Researcher: The target is the suppressor of fused domain protein from Nocardia: MTTGVRSQNLTTDLPQEFVVSALPDQRDEAAYLLHVVADRVVVGGRGYEYGRGYINIEPLIPGSGIEFLLAWTHPYTEEGFDLYRDEHDEPALRYITLIPATRAEFEFARDRDDPLPLLELWESHETHLLDIYRSSAV

The starting antibody Fv, numbered sequentially along each chain, is: VH: EVKLVESGGGLVKPGGSLKLSCAASGFTFSDYSMSWVRQTPEKRLEWVATIYSRLNRSYSLDSVKGRFTFFRDNARNTLYLQMSSLRSEDTAMYFCSRRDTETYFDYWGQGTLVTVSS VL: DVLMTQTPLSLPVGLGDQASISCRSSQSLDMEFFSPKLEWYLQKPGQSPKLLIYKASNRFSGVPDRFSGSGSGTDFTLKISRVEAEDLGVYYCFQYDIGSSTFGGGTKLEIK

Backbone model:
């Protein structure tokens, strides 16, 4: 289950659409997480670059461990998903995926000054990134 | 010692095909992402592709999509680049390089020359 | 794709001089919680590129302390405090992005 909100007139080169993917029965959770970032972008007028995110002092969804949203490419889609091209093969829209993560996972990436080791850890552990109520990989 | 050796370059006509290889030794090949980088006759460097070790993905330069196929054989410690529909602008020295999964290209091969000419 | 523009294209210097090379990106490379993935490489004639600086400002192991990198957002600089003959060659900046990485056009450092 994937949902998104498109933002235009940002400071970036292309319009952006923010995407959250979650389990089918977690649609409301996905919409809420997306809304948190969308409100921040609307107020600030700045788009997100990959590697930016949102960190909260407590879980964003009650009963979950999710305190962090990482802006990145989509972890499960094909190479071409993140950049939509128009009928003339020109870039027209960039998708920014918000990956829900725990505070411990955020700190794992921060301790390494790089989100890529966290993405590799998720792949190697087969972490179920669609499940907003999942256990932390660290 | 870490060593990367490219091979398979040569002279080919436009529309032709070549297969490049990069033989790796001195490290656990399956632990590292590997990349192809090319250098044009004008000395411009172009990233061509990264084949990730721990992500189930690879990425490539848009202008080579559909023409170049990238793969790795971890059992043979070898990185491959299958090129087809070659164009004159593909003329370059092709390097393979090891990407530390966190940070940078730490080792490069010597390169193999591909010349695409009528 | 992120366009990387280096200036100058050619930089003649005297030995012992300071040198400064600029790299500008078409998009911000800022990552709120992480250092920007901006790297500097030196290619000497007949050799493969060699890493100098990673994450905009960190010297790679064995790189002399006369090399320093700085910058954020769209503007990055490599400085050499006292140029030596072994520093001559072509310098490239590189932005790493999963899926779309780009080199700058190069700056040739040469003796005037």
């Amino acid at each position: 289950m994937t949902t998104g909100v498109r933002s235009q007139n940002l400071t970036t080169d292309l319009p952006q659409e923010f995407v959250v993917s979650a389990l089918p029965d977690q649609r409301d959770e996905a919409a809420y997480l997306l809304h948190v970032v969308a409100d921040r972008v609307v107020v600030g007028g700045r788009g997100y670059e990959y590697g930016r995110g949102y960190i909260n002092i407590e879980p964003l969804i009650p009963g979950s461990g999710i305190e962090f949203l990482l802006a990145w490419t989509h972890p499960y889609t094909e190479e071409g998903f993140d950049l939509y091209r128009d009928e003339h093969d020109e870039p027209a829209l960039r998708y920014i995926t918000l990956i829900p993560a725990t505070r411990a996972e955020f700190e794992f990436a921060r301790d390494r000054d790089d989100p890529l080791p966290l993405l590799e850890l998720w792949e190697s552990h087969e972490t179920h990134l669609l499940d907003i109520y999942r256990s932390s990989a660290v | 010692e870490v060593k990367l050796v490219e091979s398979g370059g040569g002279l080919v006509k436009p529309g032709g095909s070549l297969k490049l290889s990069c033989a790796a030794s001195g490290f656990t090949f399956s632990d590292y992402s590997m990349s192809w980088v090319r250098q044009t006759p004008e000395k411009r460097l172009e990233w061509v592709a990264t084949i990730y070790s721990r992500l189930n993905r690879s990425y490539s330069l848009d202008s080579v999509k559909g023409r170049f196929t990238f793969f790795r054989d971890n059992a043979r410690n070898t990185l491959y680049l299958q090129m087809s529909s070659l164009r004159s602008e593909d003329t370059a020295m092709y390097f393979c390089s090891r990407r530390d999964t966190e940070t940078y290209f730490d080792y490069w091969g010597q390169g193999t020359l591909v010349t695409v000419s009528s | 794709d992120v366009l990387m523009t280096q200036t100058p294209l050619s930089l003649p210097v005297g030995l012992g001089d300071q040198a400064s090379i600029s790299c500008r990106s078409s998009q911000s490379l800022d990552m709120e919680f992480f250092s920007p993935k901006l790297e500097w490489y030196l290619q000497k004639p007949g050799q493969s590129p060699k890493l100098l600086i990673y994450k905009a400002s960190n010297r790679f192991s064995g790189v002399p302390d006369r090399f320093s990198g700085s910058g954020s957002g769209t503007d990055f600089t490599l400085k050499i405090s006292r140029v030596e003959a072994e520093d001559l060659g072509v310098y490239y900046c590189f932005q790493y992005d999963i899926g779309s990485s780009t080199f700058g056009g190069g700056t040739k450092l040469e003796i005037k």

Modeller: All structures and binding changes here are computational predictions, not experimental observations.

Researcher: What happens with heavy-chain Arg54 to Lys, heavy-chain Thr103 to Tyr and light-chain Ser100 to Arg?

Modeller: Predicted binding is improved, and this candidate becomes the parent. In CDR-H3, Thr103 had no stable contact, whereas Tyr lies against target Leu116, Pro117 and Glu120 and hydrogen-bonds to Glu120. Its ring and hydroxyl plausibly suit this partly hydrophobic helix, though the substitutions share the credit. Lys54 in CDR-H2 keeps its predecessor's contact with target Glu120, while Arg100 in CDR-L3 comes near the like charge of target Arg94.

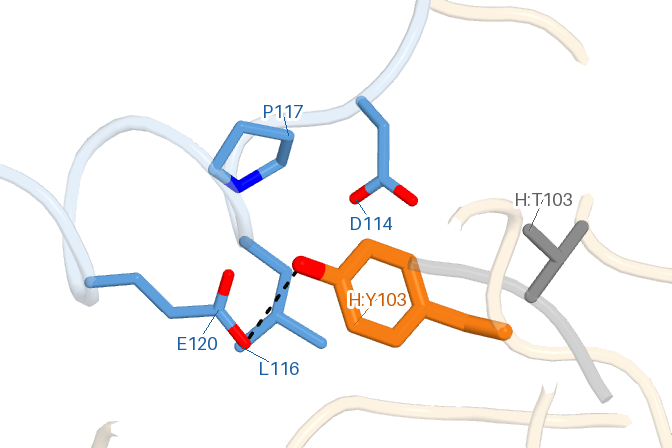
Heavy-chain Thr103 to Tyr, with the old side chain gray, the new one orange, and target Asp114, Leu116, Pro117 and Glu120 blue. Here and below, any dashes link polar atoms that lie close in one sampled model; the discussion ignores those that don't recur across predictions.

Researcher: And light-chain Met31 to Asn, in CDR-L1?

Modeller: Predicted affinity increases, so Asn31 is carried forward. Met rested against target Gly51 and Arg52; Asn hydrogen-bonds to the Gly51 backbone. A short amide seems to suit this strand's available backbone, even though heavy-chain Tyr103 loses its contacts with target Glu120.

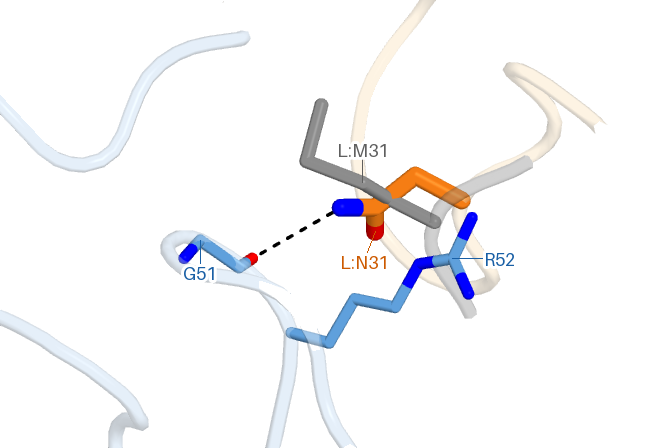
Light-chain Met31 to Asn, beside target Gly51 and Arg52.

Researcher: What about heavy-chain Lys54 to Tyr, heavy-chain Ser58 to Phe and light-chain Lys55 to Asn?

Modeller: That is computed to be strongly unfavorable, and the parent stays. Both CDR-H2 rings find contacts, Tyr54 with target Glu120 and Glu123, and Phe58 with target Glu79. In CDR-L2, however, Lys55 had a salt bridge, packing and a backbone hydrogen bond with target Asp113, and Asn offers only hydrogen bonding. Removing positive charges from an acidic surface may be the cost.

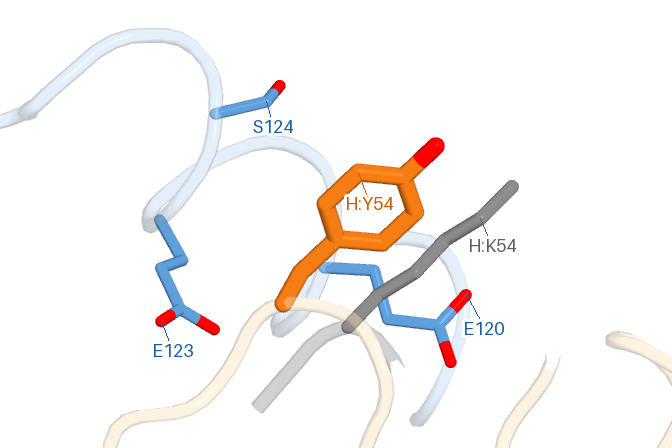
Heavy-chain Lys54 to Tyr, near target Glu120, Glu123 and Ser124.

Researcher: How do heavy-chain Tyr103 to Gly, light-chain Asp30 to Ile and light-chain Phe34 to Leu fare?

Modeller: Predicted binding is greatly reduced. Gly103 gives up the contact Tyr makes with target Asp114 in this parent. In CDR-L1, Phe34 spans target Ala109, Arg110 and Asp113 through Pro115, but Leu misses the first two. Ile30 retains the backbone hydrogen bond to target Arg52. The binder also shifts, perhaps because two large rings are gone.

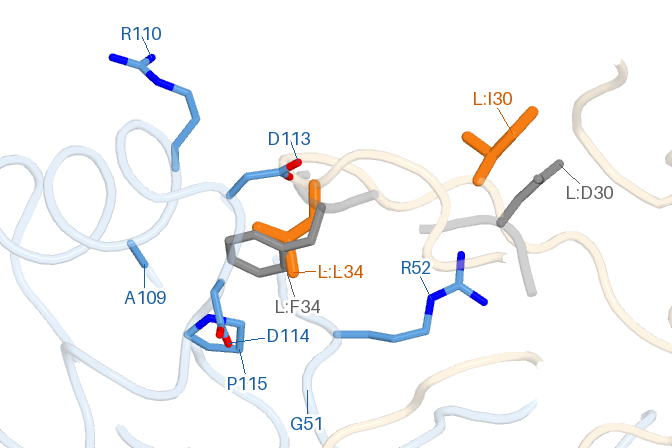
Light-chain Phe34 to Leu and Asp30 to Ile, with target Gly51, Arg52, Ala109, Arg110 and Asp113 through Pro115.

Researcher: Suppose the light chain takes Phe34 to Met, Asp97 to Tyr and Ile98 to Gly?

Modeller: The candidate is far inferior by the score. Met34 no longer reaches target Arg110. In CDR-L3, Tyr97 removes a like-charge pairing with target Glu49 and hydrogen-bonds to target Arg52, while Gly98 trades packing against target Tyr50 and Trp72 for a backbone hydrogen bond to Tyr50. The new polar contacts apparently cannot repay the lost hydrophobic packing.

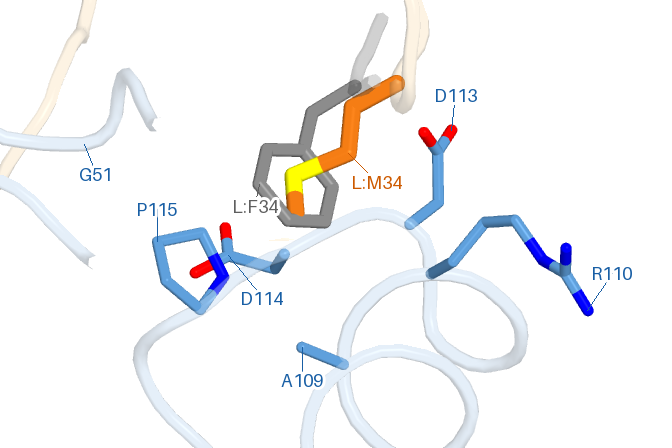
Light-chain Phe34 to Met, with target Gly51, Ala109, Arg110 and Asp113 through Pro115.

Researcher: What comes of heavy-chain Arg57 to Tyr, heavy-chain Tyr103 to Val and light-chain Lys37 to Tyr?

Modeller: Predicted affinity decreases sharply, and the complex cannot be placed reliably, so the new contacts are unknown. In the parent, Arg57 in CDR-H2 hydrogen-bonds to the backbone of target His74, Thr77 and Glu78 and forms a salt bridge with target Asp82. Tyr103 and CDR-L1 Lys37 both meet target Asp114, the latter through a salt bridge. Neutral replacements cannot supply those charge pairs.

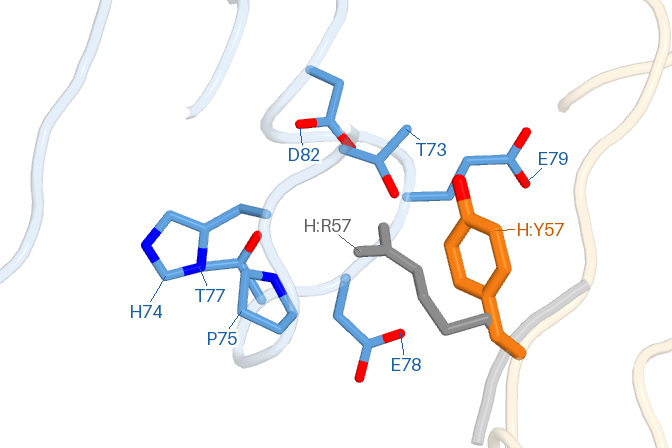
Heavy-chain Arg57 to Tyr, overlaid on the parent's pose, with target Thr73 through Pro75, Thr77 through Glu79, and Asp82.

Researcher: And Ser28 to Asn, Phe34 to Leu and Arg100 to Pro, all light-chain?

Modeller: These are computed to be highly unfavorable, with no trustworthy binding geometry. In the parent, Ser28 in CDR-L1 bonds to target Arg52 through its backbone, and Arg100 now forms salt bridges with target Asp13 and Glu49. Pro lacks that charge and restricts the backbone, while Leu34 again removes the ring. Any of the three could contribute.

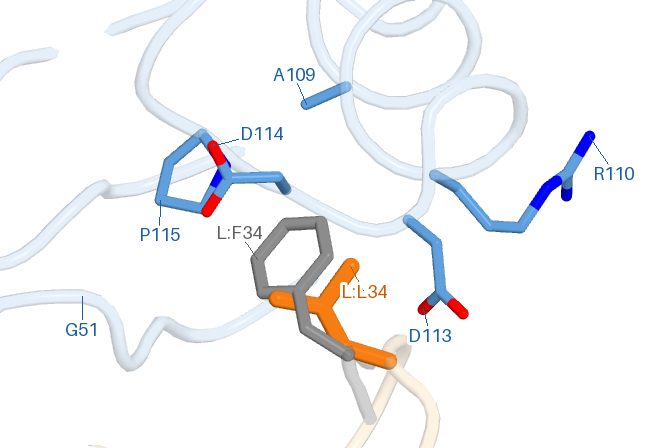
Light-chain Phe34 to Leu, with target Gly51, Ala109, Arg110 and Asp113 through Pro115.

Researcher: What does heavy-chain Tyr52 to Ala do alone?

Modeller: Predicted binding is reduced. This CDR-H2 tyrosine leans on target Leu116, and Ala makes no lasting contact. New hydrogen bonds appear elsewhere, but covering that hydrophobic side chain seems to matter more.

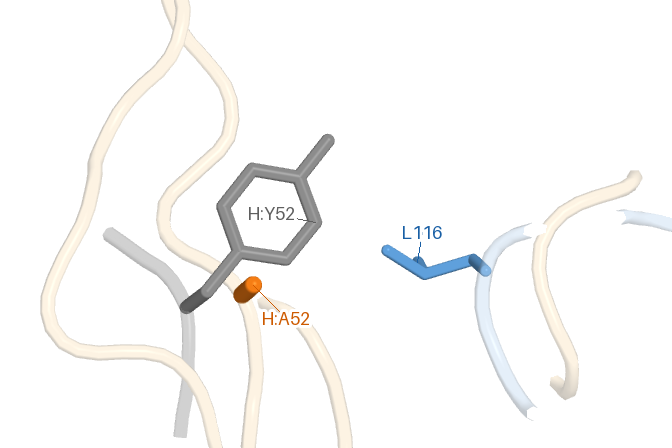
Heavy-chain Tyr52 to Ala, beside target Leu116.

Researcher: How about heavy-chain Tyr52 to Ser, heavy-chain Arg57 to Lys and light-chain Leu29 to Gln?

Modeller: It is inferior by the score. Like Ala, Ser52 loses target Leu116, which may be explanation enough. Lys57 preserves the bonds to target Asp82 and His74 and adds Thr73, but releases the Thr77 and Glu78 backbone. CDR-L1 position 29 only grazes target Arg52 either way.

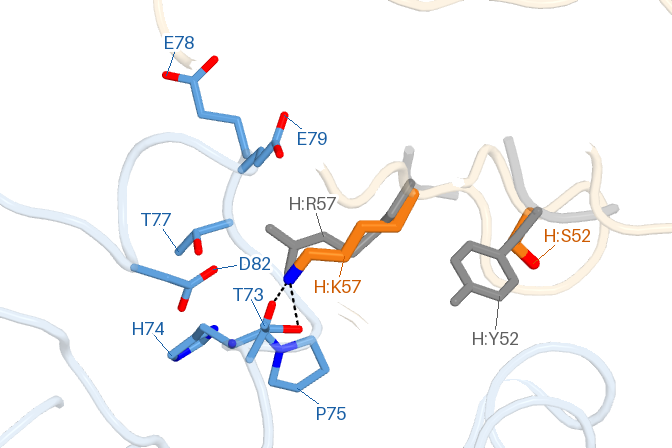
Heavy-chain Arg57 to Lys and Tyr52 to Ser, with target Thr73 through Pro75, Thr77 through Glu79, and Asp82.

Researcher: And heavy-chain Ser58 to Tyr?

Modeller: Predicted binding is essentially unchanged, and the parent keeps Ser. Tyr turns a glancing contact with target Glu79 into packing, but neighboring heavy-chain Tyr59 loses its own contact there. One ring seems simply to replace another.

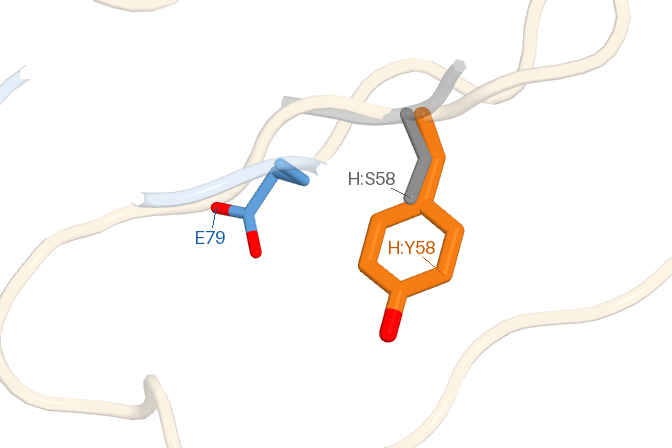
Heavy-chain Ser58 to Tyr, beside target Glu79.

Researcher: What about heavy-chain Arg57 to Tyr by itself?

Modeller: Predicted affinity decreases. Tyr merely brushes target Trp72 and Thr73, giving up the backbone hydrogen bonds and the salt bridge to target Asp82. This site appears to favor a positive hydrogen-bond donor. The drop is smaller than in the earlier combination, suggesting that heavy-chain Val103, light-chain Tyr37 or both added to that penalty.

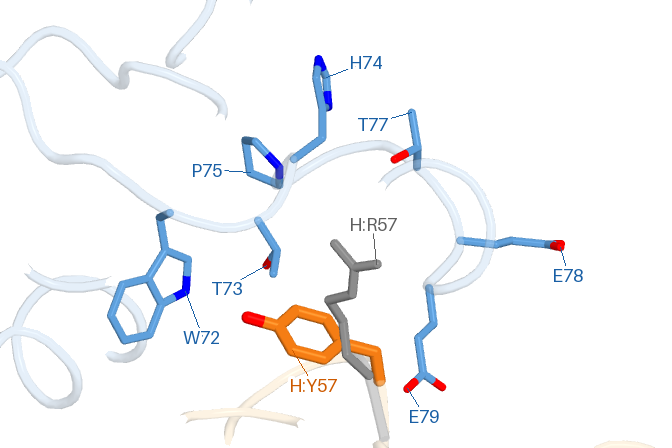
Heavy-chain Arg57 to Tyr, with target Trp72 through Pro75 and Thr77 through Glu79.

Researcher: What follows from heavy-chain Leu55 to Ser, light-chain Asp30 to Glu and light-chain Asp97 to Glu?

Modeller: Predicted binding is much reduced. Leu55 in CDR-H2 packs against target Leu119 and Glu120, whereas Ser hydrogen-bonds to target Glu123 instead. Glu30 keeps the backbone bond to target Arg52. Glu97 gains one to the target Tyr50 backbone but remains near the negative target Glu49. Uncovering Leu119 is a plausible cost, though it is not isolated.

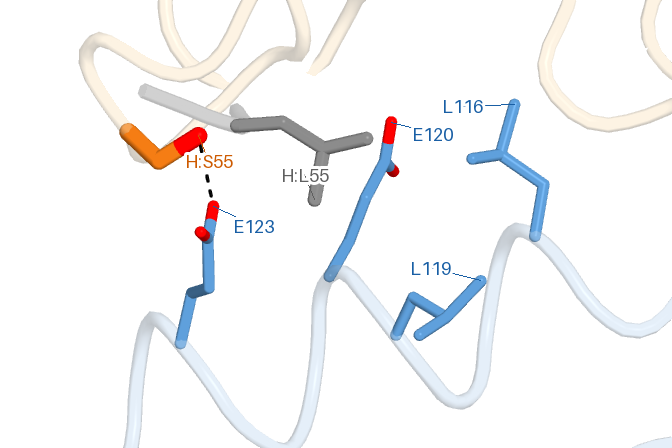
Heavy-chain Leu55 to Ser, with target Leu116, Leu119, Glu120 and Glu123.

Researcher: And heavy-chain Asn56 to Arg, light-chain Tyr96 to Phe and light-chain Gly99 to Thr?

Modeller: The combination is computed to be favorable and becomes the parent. In CDR-H2, Arg56 exchanges a hydrogen bond with target Glu123 for one to the target Pro75 backbone. In CDR-L3, Phe96 keeps the contact with target Leu116, and Thr99 packs against target Tyr50, where Gly had no stable contact. Heavy-chain Tyr103 also regains its hydrogen bond to target Glu120. Adding contact while preserving the ring may explain the gain, but no single substitution can claim it.

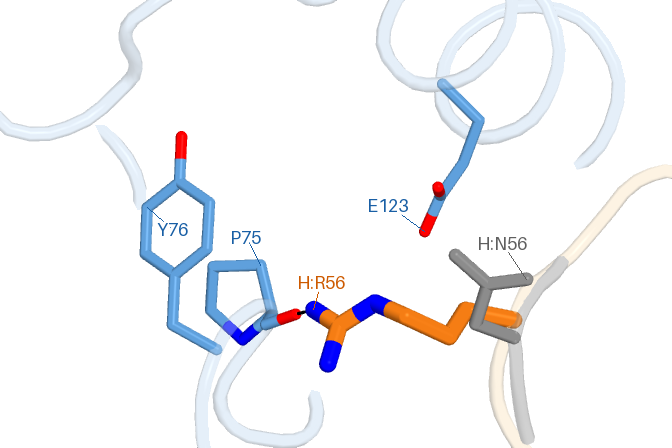
Heavy-chain Asn56 to Arg, with target Pro75, Tyr76 and Glu123.

Researcher: What about heavy-chain Lys54 to Arg, light-chain Phe34 to Pro and light-chain Arg100 to Leu?

Modeller: Predicted affinity decreases steeply, and the binder shifts. Arg54 still meets target Glu120, but Pro34 touches only target Asp113, and Leu100 loses the salt bridges to target Asp13 and Glu49. The light-chain substitutions are the likelier causes.

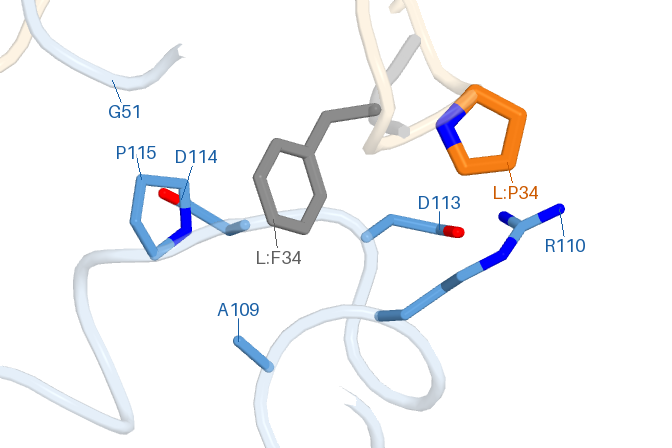
Light-chain Phe34 to Pro, with target Gly51, Ala109, Arg110 and Asp113 through Pro115.

Researcher: Which design is best overall?

Modeller: The current parent, with heavy-chain Lys54, Arg56 and Tyr103 and light-chain Asn31, Phe96, Thr99 and Arg100. It is far superior to the start by the score, and its interface is confidently modelled.

Its sequence is: VH: EVKLVESGGGLVKPGGSLKLSCAASGFTFSDYSMSWVRQTPEKRLEWVATIYSKLRRSYSLDSVKGRFTFFRDNARNTLYLQMSSLRSEDTAMYFCSRRDTEYYFDYWGQGTLVTVSS VL: DVLMTQTPLSLPVGLGDQASISCRSSQSLDNEFFSPKLEWYLQKPGQSPKLLIYKASNRFSGVPDRFSGSGSGTDFTLKISRVEAEDLGVYYCFQFDITRSTFGGGTKLEIK

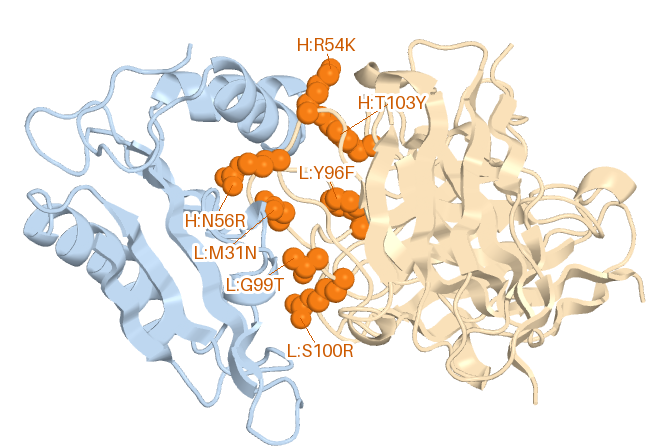
The final complex, with the target pale blue, the binder pale orange and side chains differing from the start as orange spheres.

Researcher: What does this target want from a binder?

Modeller: The predictions favor large hydrophobic side chains on its nonpolar patches: heavy-chain Tyr52 and Tyr103 and light-chain Phe96 around target Leu116, heavy-chain Leu55 on target Leu119, and light-chain Ile98 and Thr99 on target Tyr50. Light-chain Phe33, never varied, and Phe34 flank target Arg110.

They also favor positive charges facing its acids: heavy-chain Arg57 at target Asp82, light-chain Lys55 and Lys37 at target Asp113 and Asp114, and light-chain Arg100 at target Asp13 and Glu49. A short amide at light-chain 31 suits the target Gly51 backbone.

They disfavor shrinking heavy-chain Tyr52 or putting a ring in place of heavy-chain Arg57, both shown by single substitutions. Replacing light-chain Phe34, removing the other positive charges or trading hydrophobic packing for a hydrogen bond also looks costly, though that evidence comes only from combinations.